The starting design was an antibody Fv set against an antitoxin VbhA domain-containing protein. All contacts and effects described here come from a structure prediction model, and real binding may differ.

Target: MSRLVREWLLALGLYHLTTHEDRKEIDRIIEERYGMYCDDAIAQGLVSEEEFREIVEAVLRRRRKRKKVELVEIA

Starting design: VH: QVQLVQSGSELKKPGASVKVSCKASGYSFTYGNMHWVRQAPGQGLEWMGWIEIYPGKPTYADDFKGRFVFSLDTSVSTAYLQISSLKAEDTAVYYCARIELQTLSFAYWGQGTLVTVSS VL: DIVMTQSPLSLPVTPGEPASISCKSSQSLLFESIGKSILAWYLQKPGQSPQLLIYWDSNRASGVPDRFSGSGSGTDFTLKISRVEAEDVGVYYCKQNVGLPAFGQGTKLEIK

Computed backbone of the complex, before any changes:
Amino acid sequence: MSRLVREWLLALGLYHLTTHEDRKEIDRIIEERYGMYCDDAIAQGLVSEEEFREIVEAVLRRRRKRKKVELVEIA
Amino acid sequence: QVQLVQSGSELKKPGASVKVSCKASGYSFTYGNMHWVRQAPGQGLEWMGWIEIYPGKPTYADDFKGRFVFSLDTSVSTAYLQISSLKAEDTAVYYCARIELQTLSFAYWGQGTLVTVSS
Amino acid sequence: DIVMTQSPLSLPVTPGEPASISCKSSQSLLFESIGKSILAWYLQKPGQSPQLLIYWDSNRASGVPDRFSGSGSGTDFTLKISRVEAEDVGVYYCKQNVGLPAFGQGTKLEIK
């Protein structure tokens, strides 16, 4: 798991809202976009605060939608 | 153009309460942490804790668990520090500060609020 | 908790002379993946809020003159001013952000 992604989530006050799987997904999205290890992309300044916030919100939104689908299937 | 603007100085008696405000502008007040830093006269900077803007969860440094309360009003992009049962030793300048992600450092500071507690 | 220890606590300097301030942390601040430590230096000029000078142990913040330089590794850090100017007067703080934020005690730089 990315140490810089963790530190950015902590600085934004978002760490506790993410699961381990959410954080792995954030890592994967950054790595896919920039073709490198996520901490390297962050350290090189390739990921803006705005892009990072958008990625985190997208990951959290997808998890909430999946959770709703699971609840409907169970009920 | 991130700006943090704090409320004006306060003169209080021991046993009273004070509420310092820190209004943020120039960025989205949706996520992030607002930090509070104390500086007693002639002394160094002392980190007091932070409040997570979402969901409004405070974290206090050990020396500030008790009479110090962080709160928010997100409708006006403002963080608050409330100190109850004021003591003379609470006389200090209180700063709000925010971390900038690229530096992981306090790039943004309020101007400070002097709270004076005297008989 | 990570303790930050600065030395000296008082530093009188003649204008145009170099200055050096030490900061030690009780634990390593190194992020091995990037080869840098998450350590910052701040200057608080008289009557002002602190301002960021150096971040990630050695990177100058925007607008900071190149006479300021940071160096160090893991636990031992140094801020250097190659030629002190009158406007450099104030208190210098190191600060870490690996765990809960913690400041050093401060180093008061004064012109002789």

Residues are numbered sequentially along each chain. HC and LC mark the antibody's heavy and light chains, and residues without a prefix belong to the target.

CDR-H1 hydrogen-bonded to the target backbone from L10 to G13, where a helix runs into a loop, while CDR-H2 reached H16 and L17. In CDR-H3, HC L101, Q102 and L104 gathered around W8, and HC R98 formed a salt bridge with E49. The light chain covered R3, L4 and E7 and extended to D39 and A43. Each trial was built on the template, the best design so far.

Trial 1 combined HC N33T and HC K57R. The asparagine had hydrogen-bonded to the backbone of L10, A11 and G13, and the lysine had no steady contact. What the pair produced was tighter predicted binding, and it became the template. HC T33 concentrated its hydrogen bonds on A11, HC R57 brushed H16, and LC I34 and W56 picked up L4 and A43, respectively. A short hydroxyl side chain may suit this close approach to the backbone.

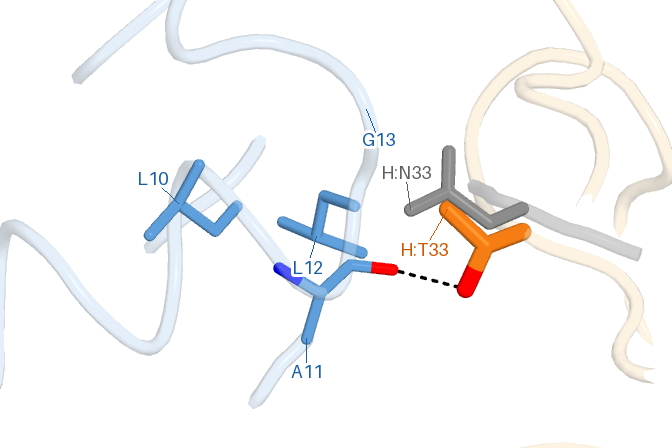
HC N33T beside target L10, A11, L12 and G13, with the old side chain gray, the new one orange and target residues blue. In every panel, a dashed line is a polar contact in that particular model; the text counts only contacts that most of the models share.

Trial 2 made HC G32L and HC L104Y. The glycine had shared a backbone hydrogen bond with L12, and the leucine had rested against E7 and W8. Compared with the template, the prediction came out far worse. The model could not place the antibody reliably, so no new contacts could be read. Either enlargement might have crowded the interface.

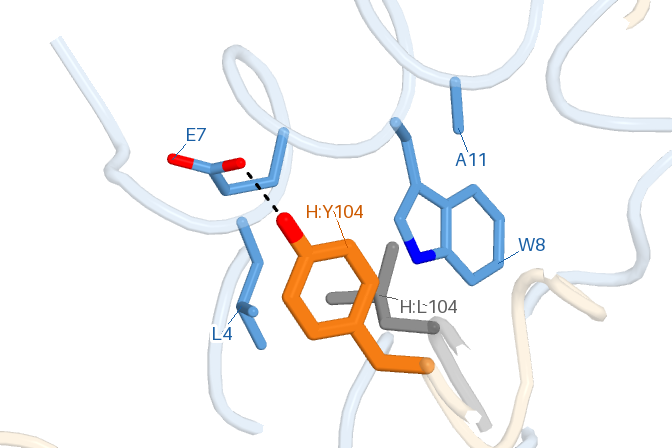
HC L104Y with target L4, E7, W8 and A11.

Trial 3 paired the reversion HC R57K with LC N97G, at residues that had only grazed H16 and E7, respectively. Placed in the template, these swaps left predicted binding about where it was, and they were not kept. Both faint contacts persisted. This hinted that HC T33 had mattered more than HC R57 in trial 1.

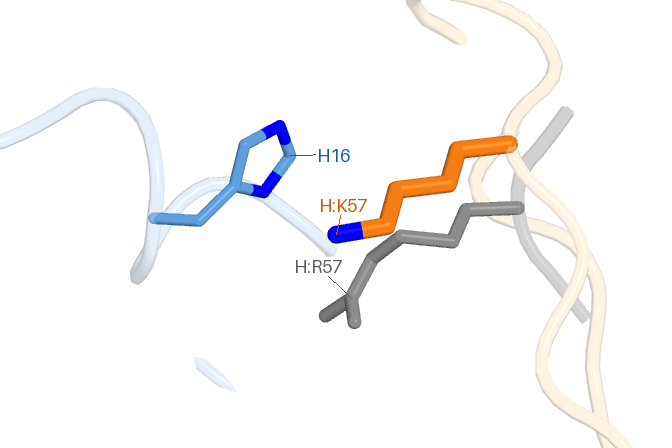
HC R57K near target H16.

Trial 4 tried HC Y31T and HC L104I. The tyrosine had lain against L14 and E57, with its backbone bonded to R53, and the leucine had met E7 and W8. Against the template, the pair was predicted to make a poorer binder. HC T31 added a hydrogen bond to R53 but lost E57, and HC I104 kept only W8. The reduced reach of both side chains probably outweighed that bond and a new contact between HC I99 and A11.

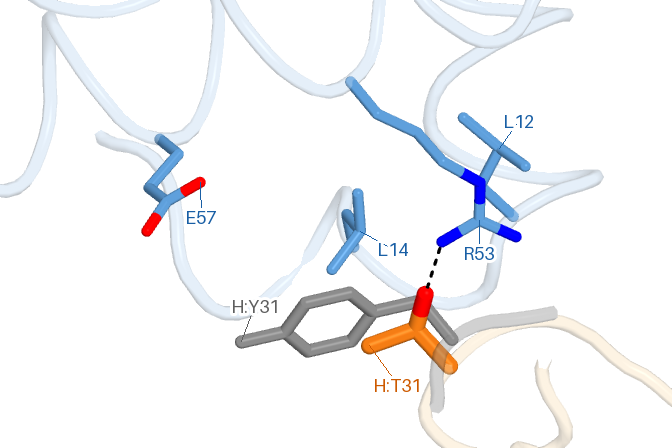
HC Y31T among target L12, L14, R53 and E57.

Trial 5 introduced LC F31W and LC I34K, where phenylalanine had covered R3, L4 and E7 and isoleucine had touched L4. From what the model said, they likely diminished binding greatly. LC K34 made a salt bridge with D40, but LC W31 missed E7, LC S33 lost its hydrogen bond to D39, and LC W56 left A43. The new charge pair apparently could not repay those losses.

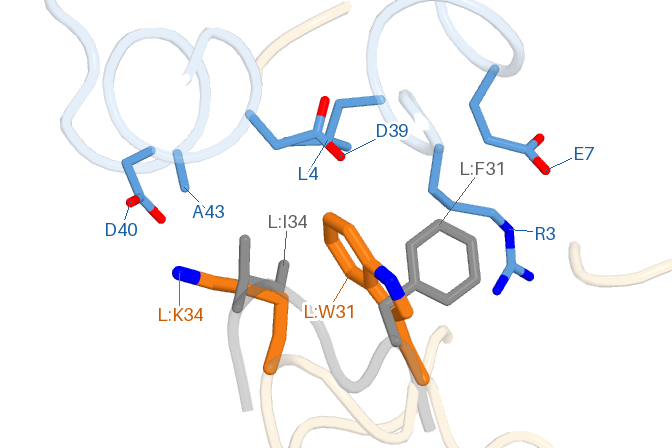
LC F31W and LC I34K with target R3, L4, E7, D39, D40 and A43.

Trial 6 made LC F31Y and LC S33L. The phenylalanine had sat against R3, L4 and E7, and the serine had hydrogen-bonded to D39. The swaps appeared to improve predicted binding and entered the template. LC Y31 kept R3 and L4, gave up E7 and took over the bond to D39, while LC L33 settled against Y37. HC I99 also gained A11, though LC W56 lost A43. With tyrosine satisfying the carboxylate, the neighboring position was plausibly free to add nonpolar contact.

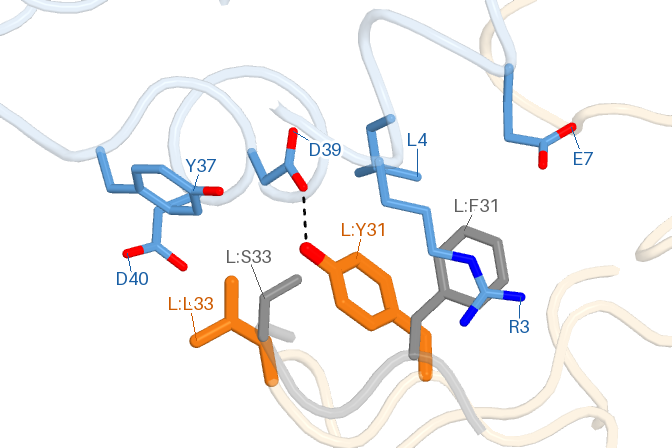
LC F31Y and LC S33L with target R3, L4, E7, Y37, D39 and D40.

Trial 7 changed the same positions with LC Y31E and LC L33G, replacing the side chains that met R3, L4, D39 and Y37. The result was weaker predicted binding. LC E31 formed a salt bridge with R3 but lost L4 and D39 and lay close to the like-charged E7, and LC G33 held no lasting contact. Repulsion and lost packing could both have contributed.

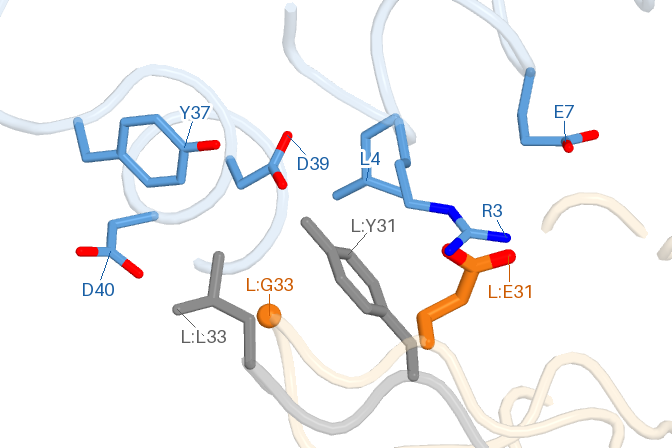
LC Y31E and LC L33G with target R3, L4, E7, Y37, D39 and D40.

Trial 8 made LC Y31F alone, removing the hydroxyl from a residue that touched R3 and L4 and bonded to D39. Relative to the template, it was computed to be far worse. The ring still met R3 and L4, and the LC L30 backbone gained a bond to R3, but D39 was lost, as was the HC I99 contact with A11. Earlier templates had carried phenylalanine here with LC S33 serving D39. With neither hydroxyl present, the carboxylate probably lacked a partner.

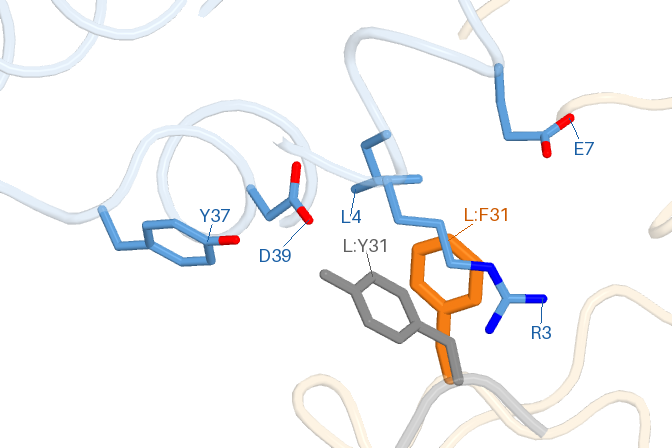
LC Y31F with target R3, L4, E7, Y37 and D39.

Trial 9 combined HC G32I and HC E52L, at the glycine bonded to the L12 backbone and the glutamate lying against G13. In the template, they shifted predicted binding sharply for the worse. HC I32 kept the backbone bond and added side-chain contact with L12, and HC L52 met G13 and H16. However, HC R57 lost H16, and HC Y31 lost its backbone bond to R53. The new nonpolar side chains may have displaced their neighbors.

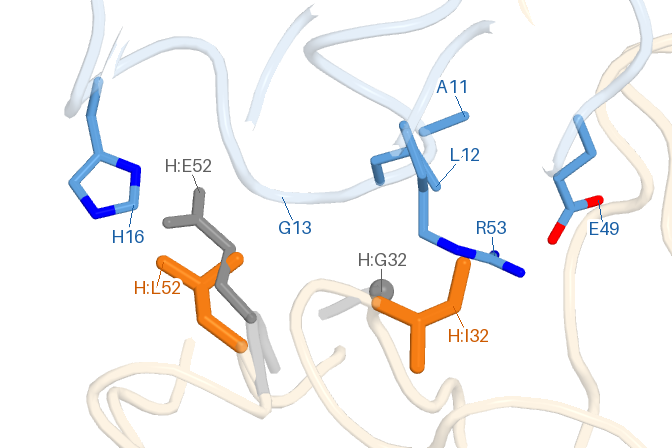
HC G32I and HC E52L with target A11, L12, G13, H16, E49 and R53.

Trial 10 made HC P55G, at a CDR-H2 proline that had only skimmed L17. It was predicted to give a better binder and was carried forward. The glycine itself made no steady contact. HC Y31 gained a hydrogen bond to E57 and lost its backbone bond to R53, and LC I34 left L4. These contacts do not clearly explain the gain, though a more flexible loop may have seated better.

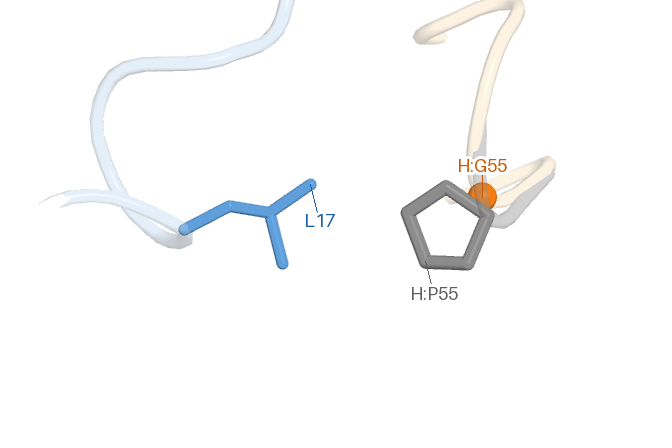
HC P55G near target L17.

Trial 11 paired HC E52T with LC W56I, whose original side chains had touched G13 and L4, respectively. According to the model, binding likely fell a long way. HC T52 still met G13, but LC I56 no longer reached the target and LC I34 lost A43. HC Y54 gained L14 and HC L101 gained A11. Uncovering the hydrophobic L4 was a plausible cost, although the two swaps could not be separated.

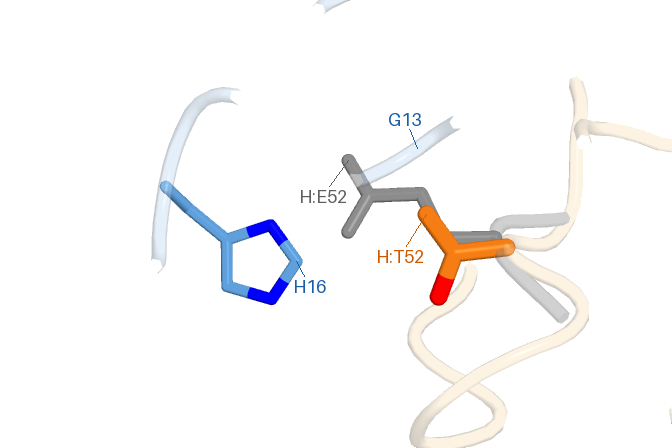
HC E52T beside target G13 and H16.

Trial 12 made LC N97A, at a CDR-L3 residue in marginal contact with E7. It appeared to have essentially no effect on predicted binding, and the template stood. Alanine remained just as peripheral. Together with the glycine of trial 3, this suggested that the side chain contributed little.

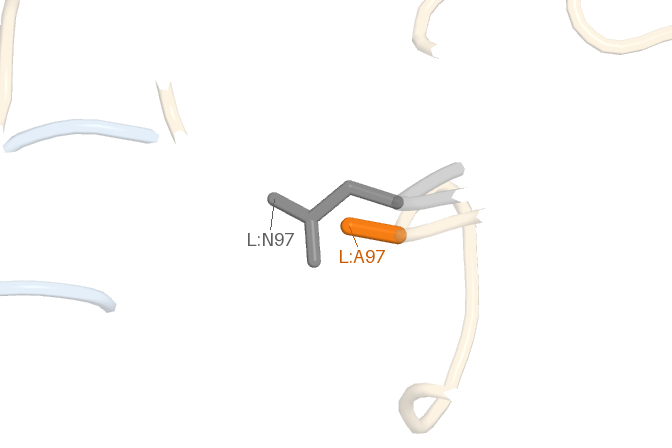
LC N97A, with no target residue close enough to be drawn.

Trial 13 tried HC E52D and HC L104F, at the contacts with G13 and with E7 and W8. What they produced was much weaker predicted binding. No dependable arrangement of the complex emerged. A ring beside W8 may have been too bulky, or the shorter acid may have fitted poorly.

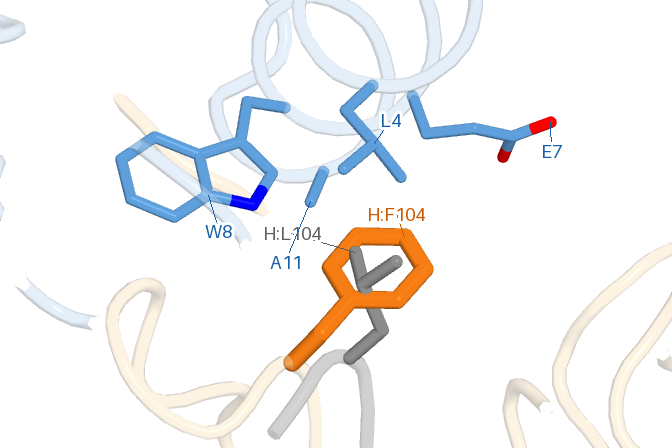
HC L104F with target L4, E7, W8 and A11.

Trial 14 made HC T33V and LC L30W. The threonine had hydrogen-bonded to A11, and the leucine had scarcely reached R3. Set against the template, the prediction was worse. LC W30 made a backbone bond to R3, but HC V33 kept only glancing contacts from L10 to G13, and HC I99 lost A11. Valine has nearly the shape of threonine, so the missing hydroxyl was a likely cause.

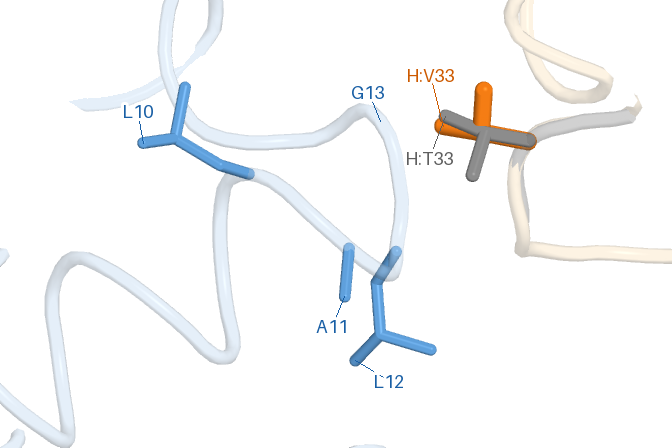
HC T33V beside target L10, A11, L12 and G13.

Trial 15 combined HC L104V and LC L33H, replacing leucines that met E7 and W8 on the heavy side and Y37 on the light. They left predicted binding roughly unchanged and were not adopted. HC V104 kept only slight contact, while LC H33 stayed against Y37 and hydrogen-bonded to D40. A loss and a gain may have cancelled, or both swaps may have been mild.

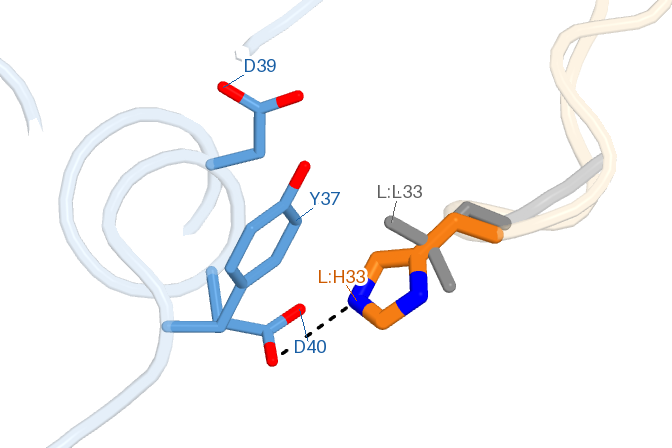
LC L33H with target Y37, D39 and D40.

Trial 16 introduced HC E52Q and HC L101G. The glutamate had touched G13, and the leucine had nestled among W8, L12 and E49, with its backbone bonded to W8. The pair was predicted to leave a far poorer binder. Its position on the target was too uncertain to interpret. Removing the leucine probably emptied a central hydrophobic site, though neutralizing the glutamate could also have mattered.

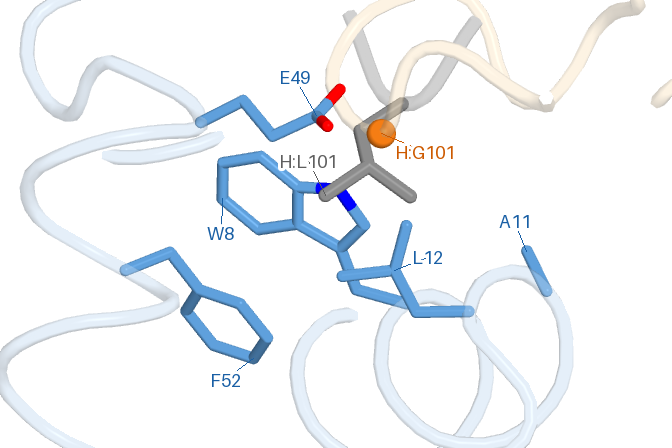
HC L101G with target W8, A11, L12, E49 and F52.

Trial 17 made HC E52R and HC L104H, again at the residues facing G13 and the E7 and W8 pair. By the model's account, they likely weakened binding severely, and the complex had no trustworthy geometry. Charge reversal and a polar ring beside W8 were both possible causes.

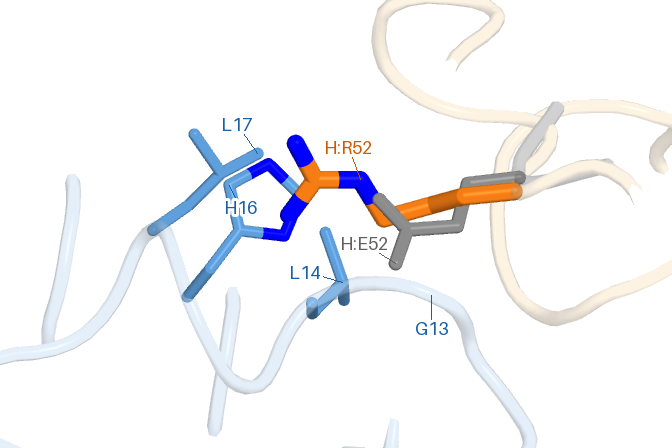
HC E52R, laid onto the earlier design's pose, with target G13, L14, H16 and L17.

The best design was the template from trial 10, carrying HC N33T, P55G and K57R with LC F31Y and S33L. Its interface was confidently modelled, and it was predicted to bind far better than the start.

Final design: VH: QVQLVQSGSELKKPGASVKVSCKASGYSFTYGTMHWVRQAPGQGLEWMGWIEIYGGRPTYADDFKGRFVFSLDTSVSTAYLQISSLKAEDTAVYYCARIELQTLSFAYWGQGTLVTVSS VL: DIVMTQSPLSLPVTPGEPASISCKSSQSLLYELIGKSILAWYLQKPGQSPQLLIYWDSNRASGVPDRFSGSGSGTDFTLKISRVEAEDVGVYYCKQNVGLPAFGQGTKLEIK

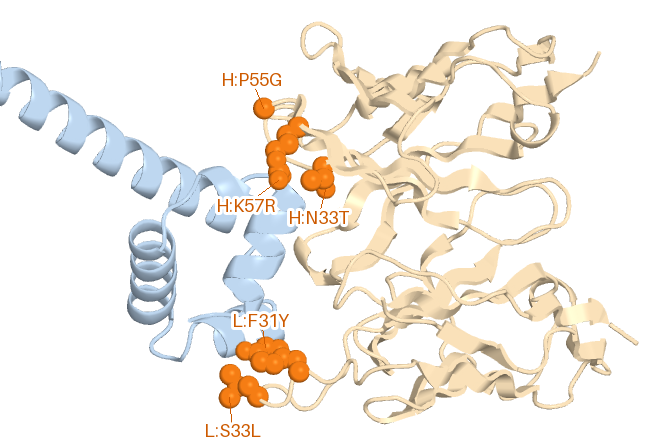
The whole final complex, with the target pale blue, the binder pale orange and side chains that differ from the start as orange spheres.

Against this target, the predictions favor a close fit to the backbone at A11 and L12, with glycine at HC 32 and a small hydroxyl side chain at HC 33. Around W8 they favor aliphatic residues at HC 101 and 104, alongside the unchanged HC Q102 and the HC R98 salt bridge to E49. They also favor tyrosine at HC 31 to span L14 and E57, and glycine over proline at HC 55.

On the light chain, the clearest preference is for tyrosine at LC 31, covering R3 and L4 while hydrogen-bonding to D39. Leucine or perhaps histidine at LC 33 suits Y37, and LC W56 seems worth keeping against L4. LC 97 and HC 57 appear tolerant of the changes tried.

The predictions argue against leaving D39 without a partner, or trading light-chain packing for a salt bridge. Bulk at HC 32, rings at HC 104 and any replacement of HC E52 also accompanied large predicted losses, although each was only tried alongside another swap.